Side-chain swaps in a nanobody designed against a GNAT family N-acetyltransferase

The target was a GNAT family N-acetyltransferase from Bacilli, or possibly one domain of it. The site combined its N-terminal strand with a neighboring helical surface rich in alanine and other nonpolar residues.

Target sequence: MIDIKKTDELTPQELVTIFKERTKVFVVEQTCYYQEVDDDDYHCFHVRLLNDQTNELMAYSRIMQKDGYVTFGRVLVVERFRKQGLGKQLLSAVLAFIAANFPGQDVEIEAQAHLTKFYGSFGFKQTSEVYLLDNIPHCQMRLTAANI

Starting nanobody, 126 residues: EVQLVESGGGVVQPGGSLRLSCAASGFTSPALVMYWYRQAAGIERELIASIYYPGFTEYVKSVKGRFTISRDNSENTMYLQMNSLRAEDTGLYYCAKNVFTVSGGTYTVRKDDIYWGQGTLVTVSS

In silico complex, binder last:
Amino acid sequence: MIDIKKTDELTPQELVTIFKERTKVFVVEQTCYYQEVDDDDYHCFHVRLLNDQTNELMAYSRIMQKDGYVTFGRVLVVERFRKQGLGKQLLSAVLAFIAANFPGQDVEIEAQAHLTKFYGSFGFKQTSEVYLLDNIPHCQMRLTAANI
Amino acid sequence: EVQLVESGGGVVQPGGSLRLSCAASGFTSPALVMYWYRQAAGIERELIASIYYPGFTEYVKSVKGRFTISRDNSENTMYLQMNSLRAEDTGLYYCAKNVFTVSGGTYTVRKDDIYWGQGTLVTVSS
């Protein structure tokens, strides 16, 4: 099941689950110390892939409208659900939601450099050289509104 | 009302080509993913190609390199270009579609929310 809600539409238990899985991946697994839960979490759309039988969180991303563009981040697949194509399903849901709710806006992301082919297969184009963000190689990528 | 209609099936010689179309109507939200399935006589339907919004594609080994799935989002139509056809490609070809379901200001998609077409017959014979 794919579920997309604004922050104020989630229960406290749903939010705790999201932040638990995010900090596990982005802080603990990646050994990166930073403000993982931030001010964008007040005003974003939370995309959740939920197991149909158990209601467990399987994959997640957040979508944020910025000034003149849309972005998404915190793209994760929960470890035990990896290698089942959920990353593709998640990204397709994110882009379909953006097309429906933010027509005419470009999508801009900070992608981990090893995922440029993955995002490229959805039409994203690299718009910066590779740089380090929290010691992990990243680049900027853009999907223009005409290509959504 | 929601409808999927396949067309373009027919009889073709081995090594030939066909282009299948799937026209969708009555949908109010973007398709998350669209599929082509095929069913040979006496066998269960098998997934052969998928296209995820806005255009990411996947294929099973038996058709990869020979079949191309594509979509026209403006006409809400999906296509399957089939080249280098073989006798084992004979069967009924179905299109299928997942969409978002809107409930209470949220978007939900269940994996069982799949809409099916009626099928179009492809026969590869000499």

All structures and changes in binding described here were computed, and none was measured. Each mutant was made from the working design, meaning the best nanobody so far, and compared with it. Residues belong to the nanobody unless identified as the target's.

The first mutant carried L32A in CDR1, where the leucine lay against target S92 and A93 and made a backbone hydrogen bond to that serine. It was predicted to bind worse. The complex could not be modelled reliably, but alanine may have been too short to fill the space beside the helix.

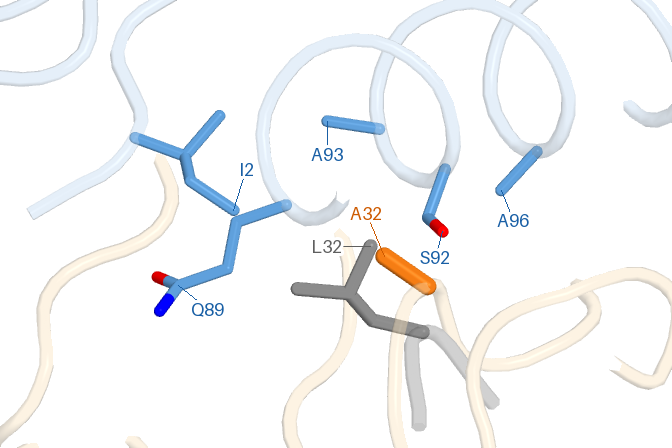
L32A is shown near target I2, Q89, S92, A93 and A96, with the old side chain gray, the new one orange and target residues blue. In every panel, a dashed line is a polar contact in that particular model; only those that persist from model to model count as bonds in the text.

V109T altered a CDR3 valine that touched target I2 and shared a backbone hydrogen bond with it. Predicted binding was about the same, and the swap was not kept. Threonine preserved both interactions, while T106 gained contact with target E9. Its valine-like shape probably made the exchange easy.

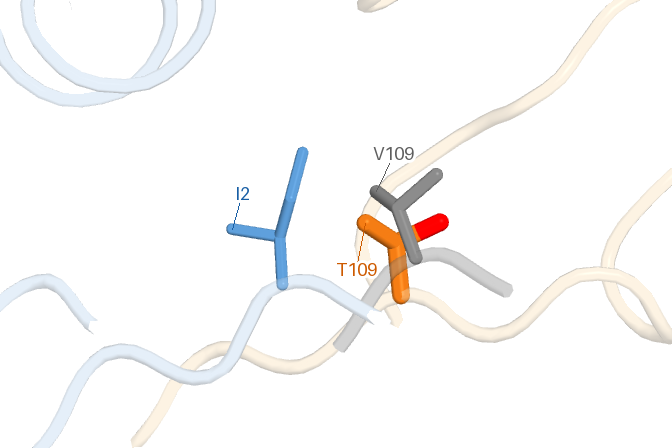
V109T is shown beside target I2.

F100I, T106D and V109R were combined in CDR3. F100 had rested on target A93, A96 and F97, T106 on target K5, and V109 on target I2. This mutant was a poorer predicted binder. Its placement was uncertain, and the loss of an aromatic ring could not be separated from the addition of charges.

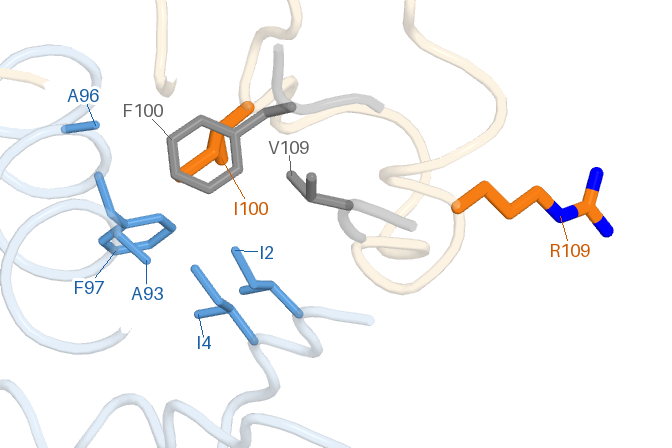
F100I and V109R are shown with target I2, I4, A93, A96 and F97.

G105P replaced a CDR3 glycine that only grazed target E9. The swap was expected to make little difference and was set aside. Proline made fuller contact with that glutamate, while F56 lost touch with target S121, so small effects may have cancelled.

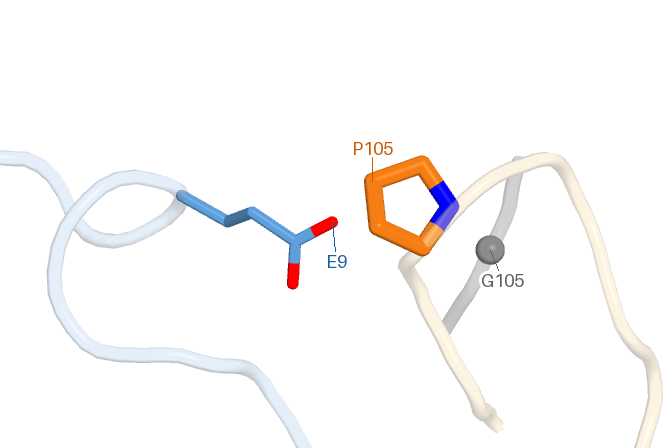
G105P is shown beside target E9.

The next mutant joined Y53S and F56H in CDR2 with V109L. Y53 had covered target L95, A96, A99 and I148, with a backbone hydrogen bond to target S92. F56 had met target K88, S121 and F122, and V109 target I2. Together the swaps were predicted to weaken binding. No dependable structure emerged, though smaller, more polar CDR2 residues plausibly covered the helical surface less well.

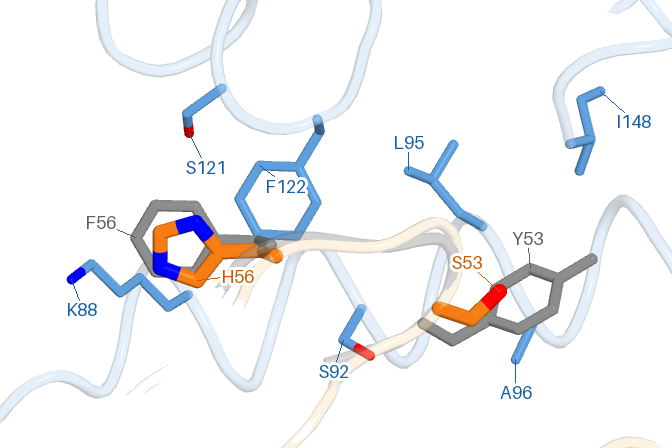
Y53S and F56H are shown with target K88, S92, L95, A96, S121, F122 and I148.

Y53D changed only the tyrosine lying over the target's nonpolar patch around L95 and A96. It was expected to hurt. The new contacts could not be established, but a short, charged side chain is costly to bury and probably suited this patch poorly.

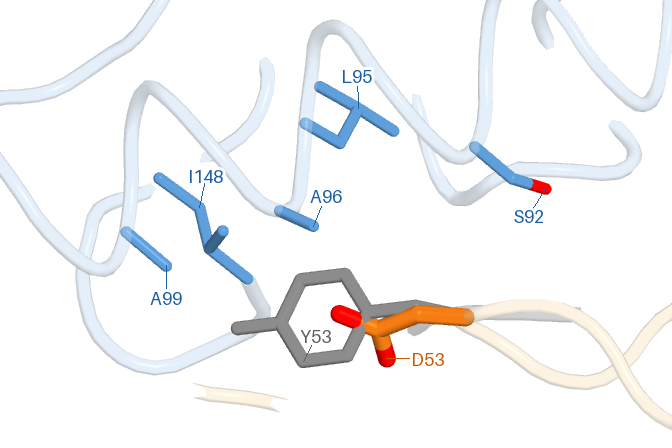
Y53D is shown with target S92, L95, A96, A99 and I148.

Y107S replaced a CDR3 tyrosine that touched target I4, F97 and N101, hydrogen bonding to the asparagine and, backbone to backbone, to the isoleucine. Predicted binding hardly moved, and the tyrosine stayed. Serine lost the interactions with target N101 but kept the backbone bond and contact with target F97, which may have sufficed to hold the loop.

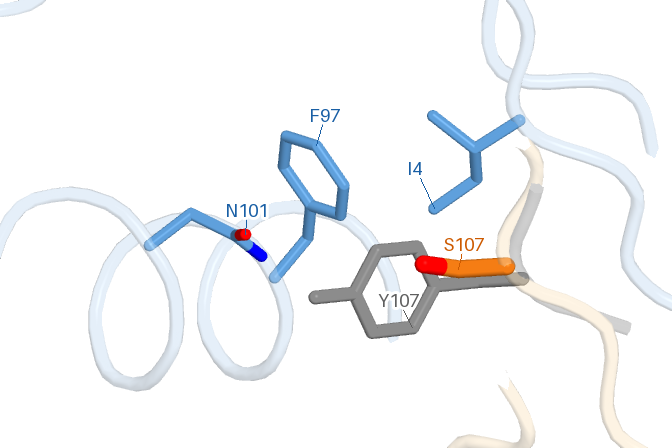
Y107S is shown with target I4, F97 and N101.

L32H revisited the leucine beside target S92 and A93. The mutant was a comparable predicted binder and was not adopted. Histidine retained those contacts and the backbone hydrogen bond, and also reached target I2. Taken with L32A, this suggested that bulk mattered more here than a strictly nonpolar character.

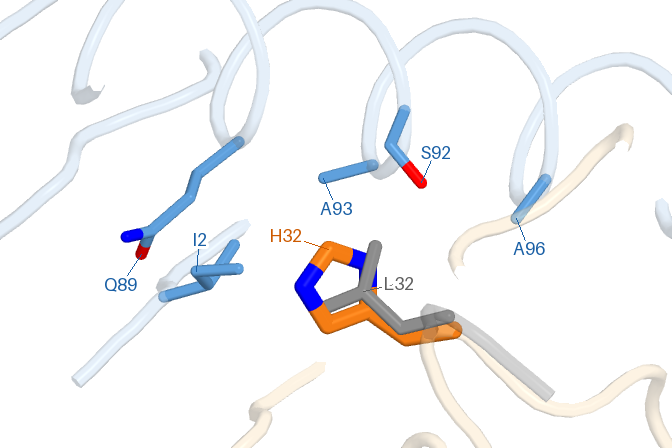
L32H is shown with target I2, Q89, S92, A93 and A96.

V109N put an amide in place of the valine paired with target I2. It was predicted to bind about as well, leaving the working design unchanged. Its position on the target was uncertain, however, so it gave only weak evidence that a polar residue was tolerated here.

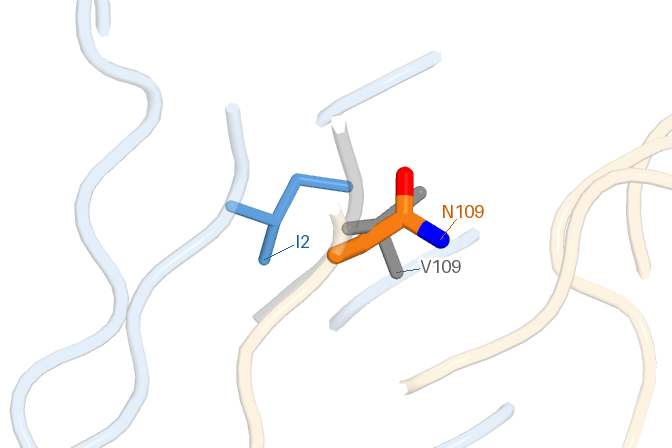
V109N is shown beside target I2.

P30I in CDR1 came with G105T in CDR3. The proline had touched target A100, and the glycine had skimmed target E9. The pair was predicted to strengthen binding, and this mutant became the working design. I30 kept the proline's contact, while T105 formed a hydrogen bond to target E9. A hydroxyl suits a carboxylate partner and may have contributed, but neither swap was tested alone.

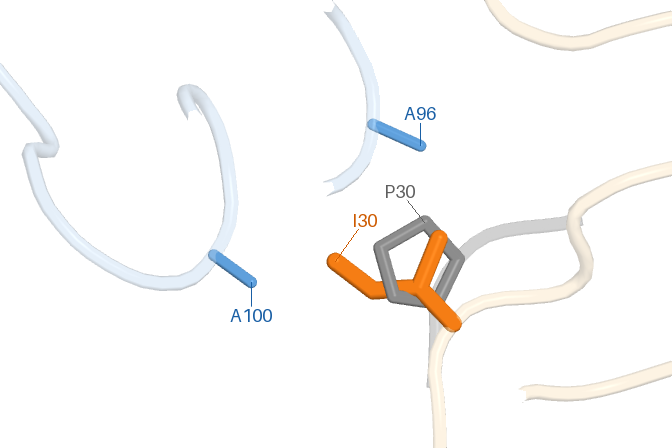
P30I is shown with target A96 and A100.

Y52S in CDR2 was then combined with T106P and Y107W. Y52 had leaned on target Q89 and S92, and T106 on target K5. Y107 had contacted target I4 and F97, with hydrogen bonds to target I4 and N101. The result was a far poorer predicted binder. Without a trustworthy structure, the lost ring at 52, a proline constraining CDR3 and the larger ring at 107 all remained possible causes.

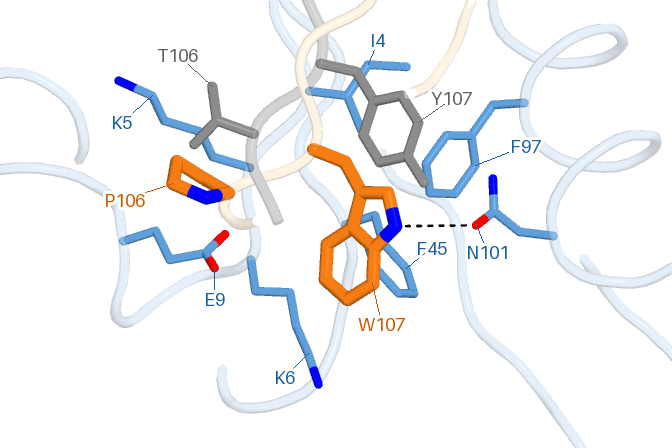
Y107W and T106P are shown with target I4, K5, K6, E9, F45, F97 and N101.

Y52W changed only the tyrosine beside target Q89 and S92. It was expected to help and was carried forward. Tryptophan held both contacts and extended to target I2, which V109 ceased to pack against, while T106 gained a hydrogen bond to target E9. The broader ring probably filled the space between the target's helix and strand more fully.

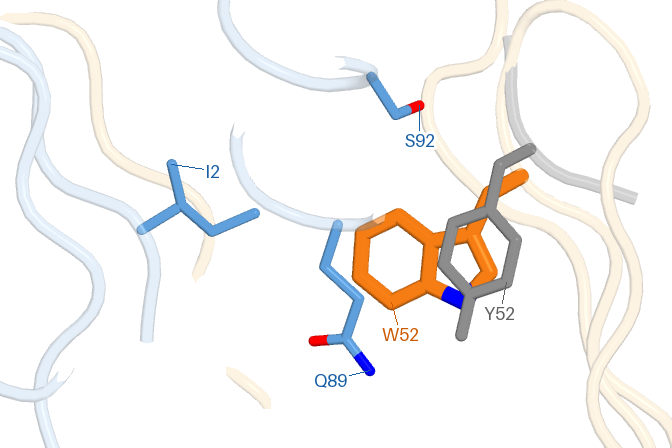
Y52W is shown with target I2, Q89 and S92.

P54G removed a CDR2 proline that by then lay against target F122. The mutant was predicted to bind better and became the working design. Glycine made only glancing contact with target S121 and F122, and T108 shifted from target M1 to D3. These contacts did not explain the gain, although a more flexible loop may have let the nearby aromatic residues settle.

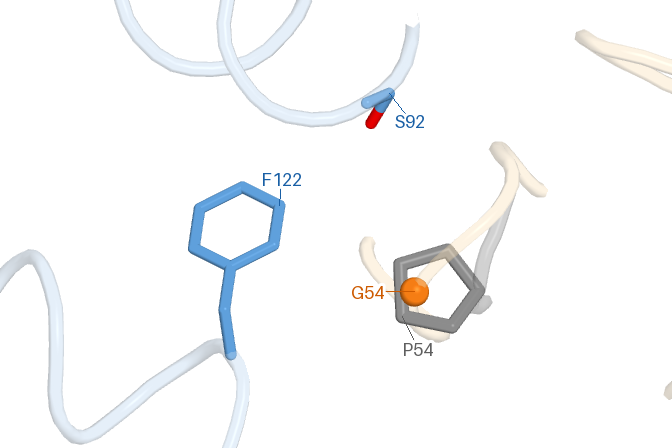
P54G is shown with target S92 and F122.

I30P, a return to the starting residue, came with F100W and V109A. I30 had touched target A99 and A100, F100 had touched target I4, A96 and F97, and V109 retained only its backbone bond to target I2. This was a better predicted binder, and all three swaps were kept. P30 met target A100, W100 lightly brushed target I4 and A96, and A109 preserved the backbone bond. Elsewhere, L32 reached target I2, Y53 settled against target S92, T105 traded its bond to target E9 for contact with target F45, and T108 lost its packing with target D3. The gain may have reflected a broad readjustment and could not be assigned to one swap.

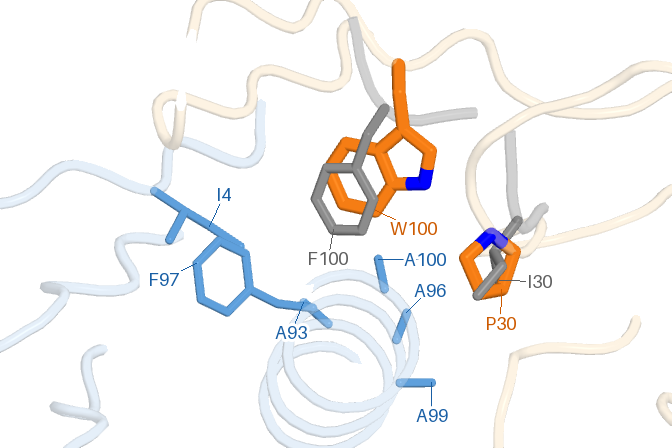
I30P and F100W are shown with target I4, A93, A96, F97, A99 and A100.

P30Q, W52V and R110S changed one residue in each CDR. P30 had contacted target A100, W52 target Q89 and S92, and R110 target M1. The combination was predicted to weaken binding greatly. It yielded no reliable arrangement of the two proteins. Like the mutant containing Y52S, it lacked a ring at 52, which suggested a need for one, though both mutants carried other swaps.

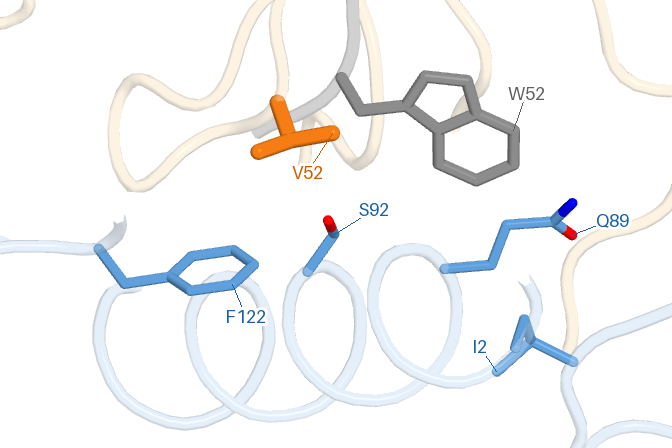
W52V is shown with target I2, Q89, S92 and F122.

F56W was paired with Y107F. F56 had lain along target K88 and Q89, while Y107 had touched target I4, F97, A100 and N101 and still made its hydrogen bonds. This mutant was predicted to bind far worse. W56 kept the same partners. F107 retained the backbone bond and contact with target F97 and N101, but lost the hydrogen bond to the latter and the packing with target I4 and A100. In addition, W100 reached target I2, T105 moved from target F45 to K6, and K111 left target D52. The missing hydroxyl may have mattered in this setting, but Y107S had lost the same bond without evident cost, so that bond alone was an incomplete explanation.

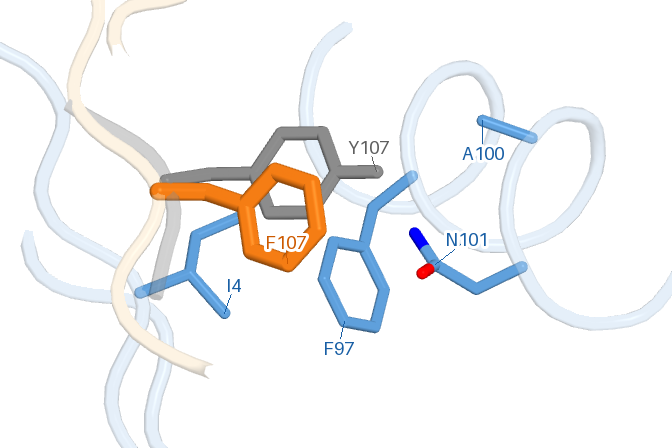
Y107F is shown with target I4, F97, A100 and N101.

F56W was also tried with S29V and T105L. S29 in CDR1 had no consistent partner, F56 touched target K88 and Q89, and T105 touched target F45. Predicted binding was essentially unchanged, and the swaps were not kept. V29 reached target A100, L105 added target K6, W100 met target I2, and W56 added target F122 and a hydrogen bond to target S92. The extra contacts thus brought no predicted benefit. The result pointed toward Y107F as the liability in the preceding mutant, although the accompanying swaps here could have masked a cost of F56W.

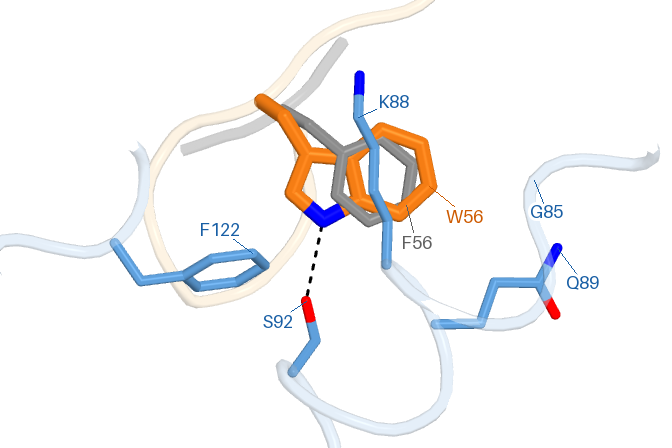
F56W is shown with target G85, K88, Q89, S92 and F122.

The best design overall carried Y52W, P54G, F100W, G105T and V109A. It was predicted to bind far better than the starting nanobody, and its interface was modelled with confidence.

Final sequence: EVQLVESGGGVVQPGGSLRLSCAASGFTSPALVMYWYRQAAGIERELIASIWYGGFTEYVKSVKGRFTISRDNSENTMYLQMNSLRAEDTGLYYCAKNVWTVSGTTYTARKDDIYWGQGTLVTVSS

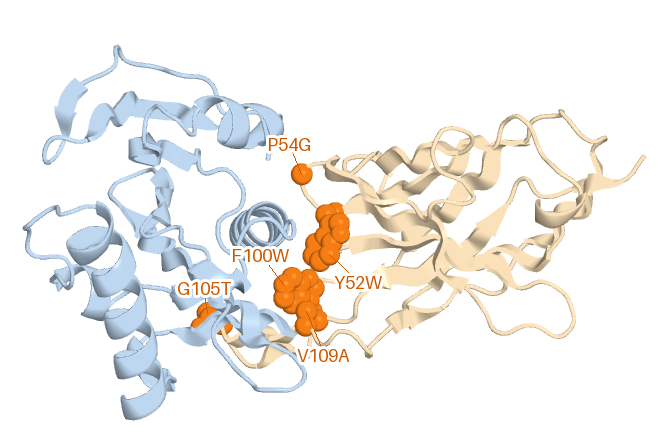
The whole final complex is shown with the target pale blue, the nanobody pale orange and the side chains that differ from the start as orange spheres.

On the target's helical surface, the predictions favored large side chains: tryptophan at 52 against target Q89 and S92, tyrosine at 53 over target L95, A96, A99 and I148, and something as bulky as leucine or histidine at 32. Phenylalanine sufficed at 56, and glycine was preferred to proline at 54. Tryptophan at 100 and threonine at 105 were favored only as parts of combinations.

Along the target's strand, the favored designs held CDR3 through backbone hydrogen bonds from positions 107 and 109 to target I4 and I2. Position 109 accepted small side chains such as valine, threonine and alanine. Tyrosine, reaching target F97 and N101, was the safest choice at 107, although serine was tolerated in the starting design. The predictions argued against alanine at 32 and aspartate at 53 and, less directly, against combinations that removed the aromatic residues at 52, 53 or 100 or put a different ring at 107.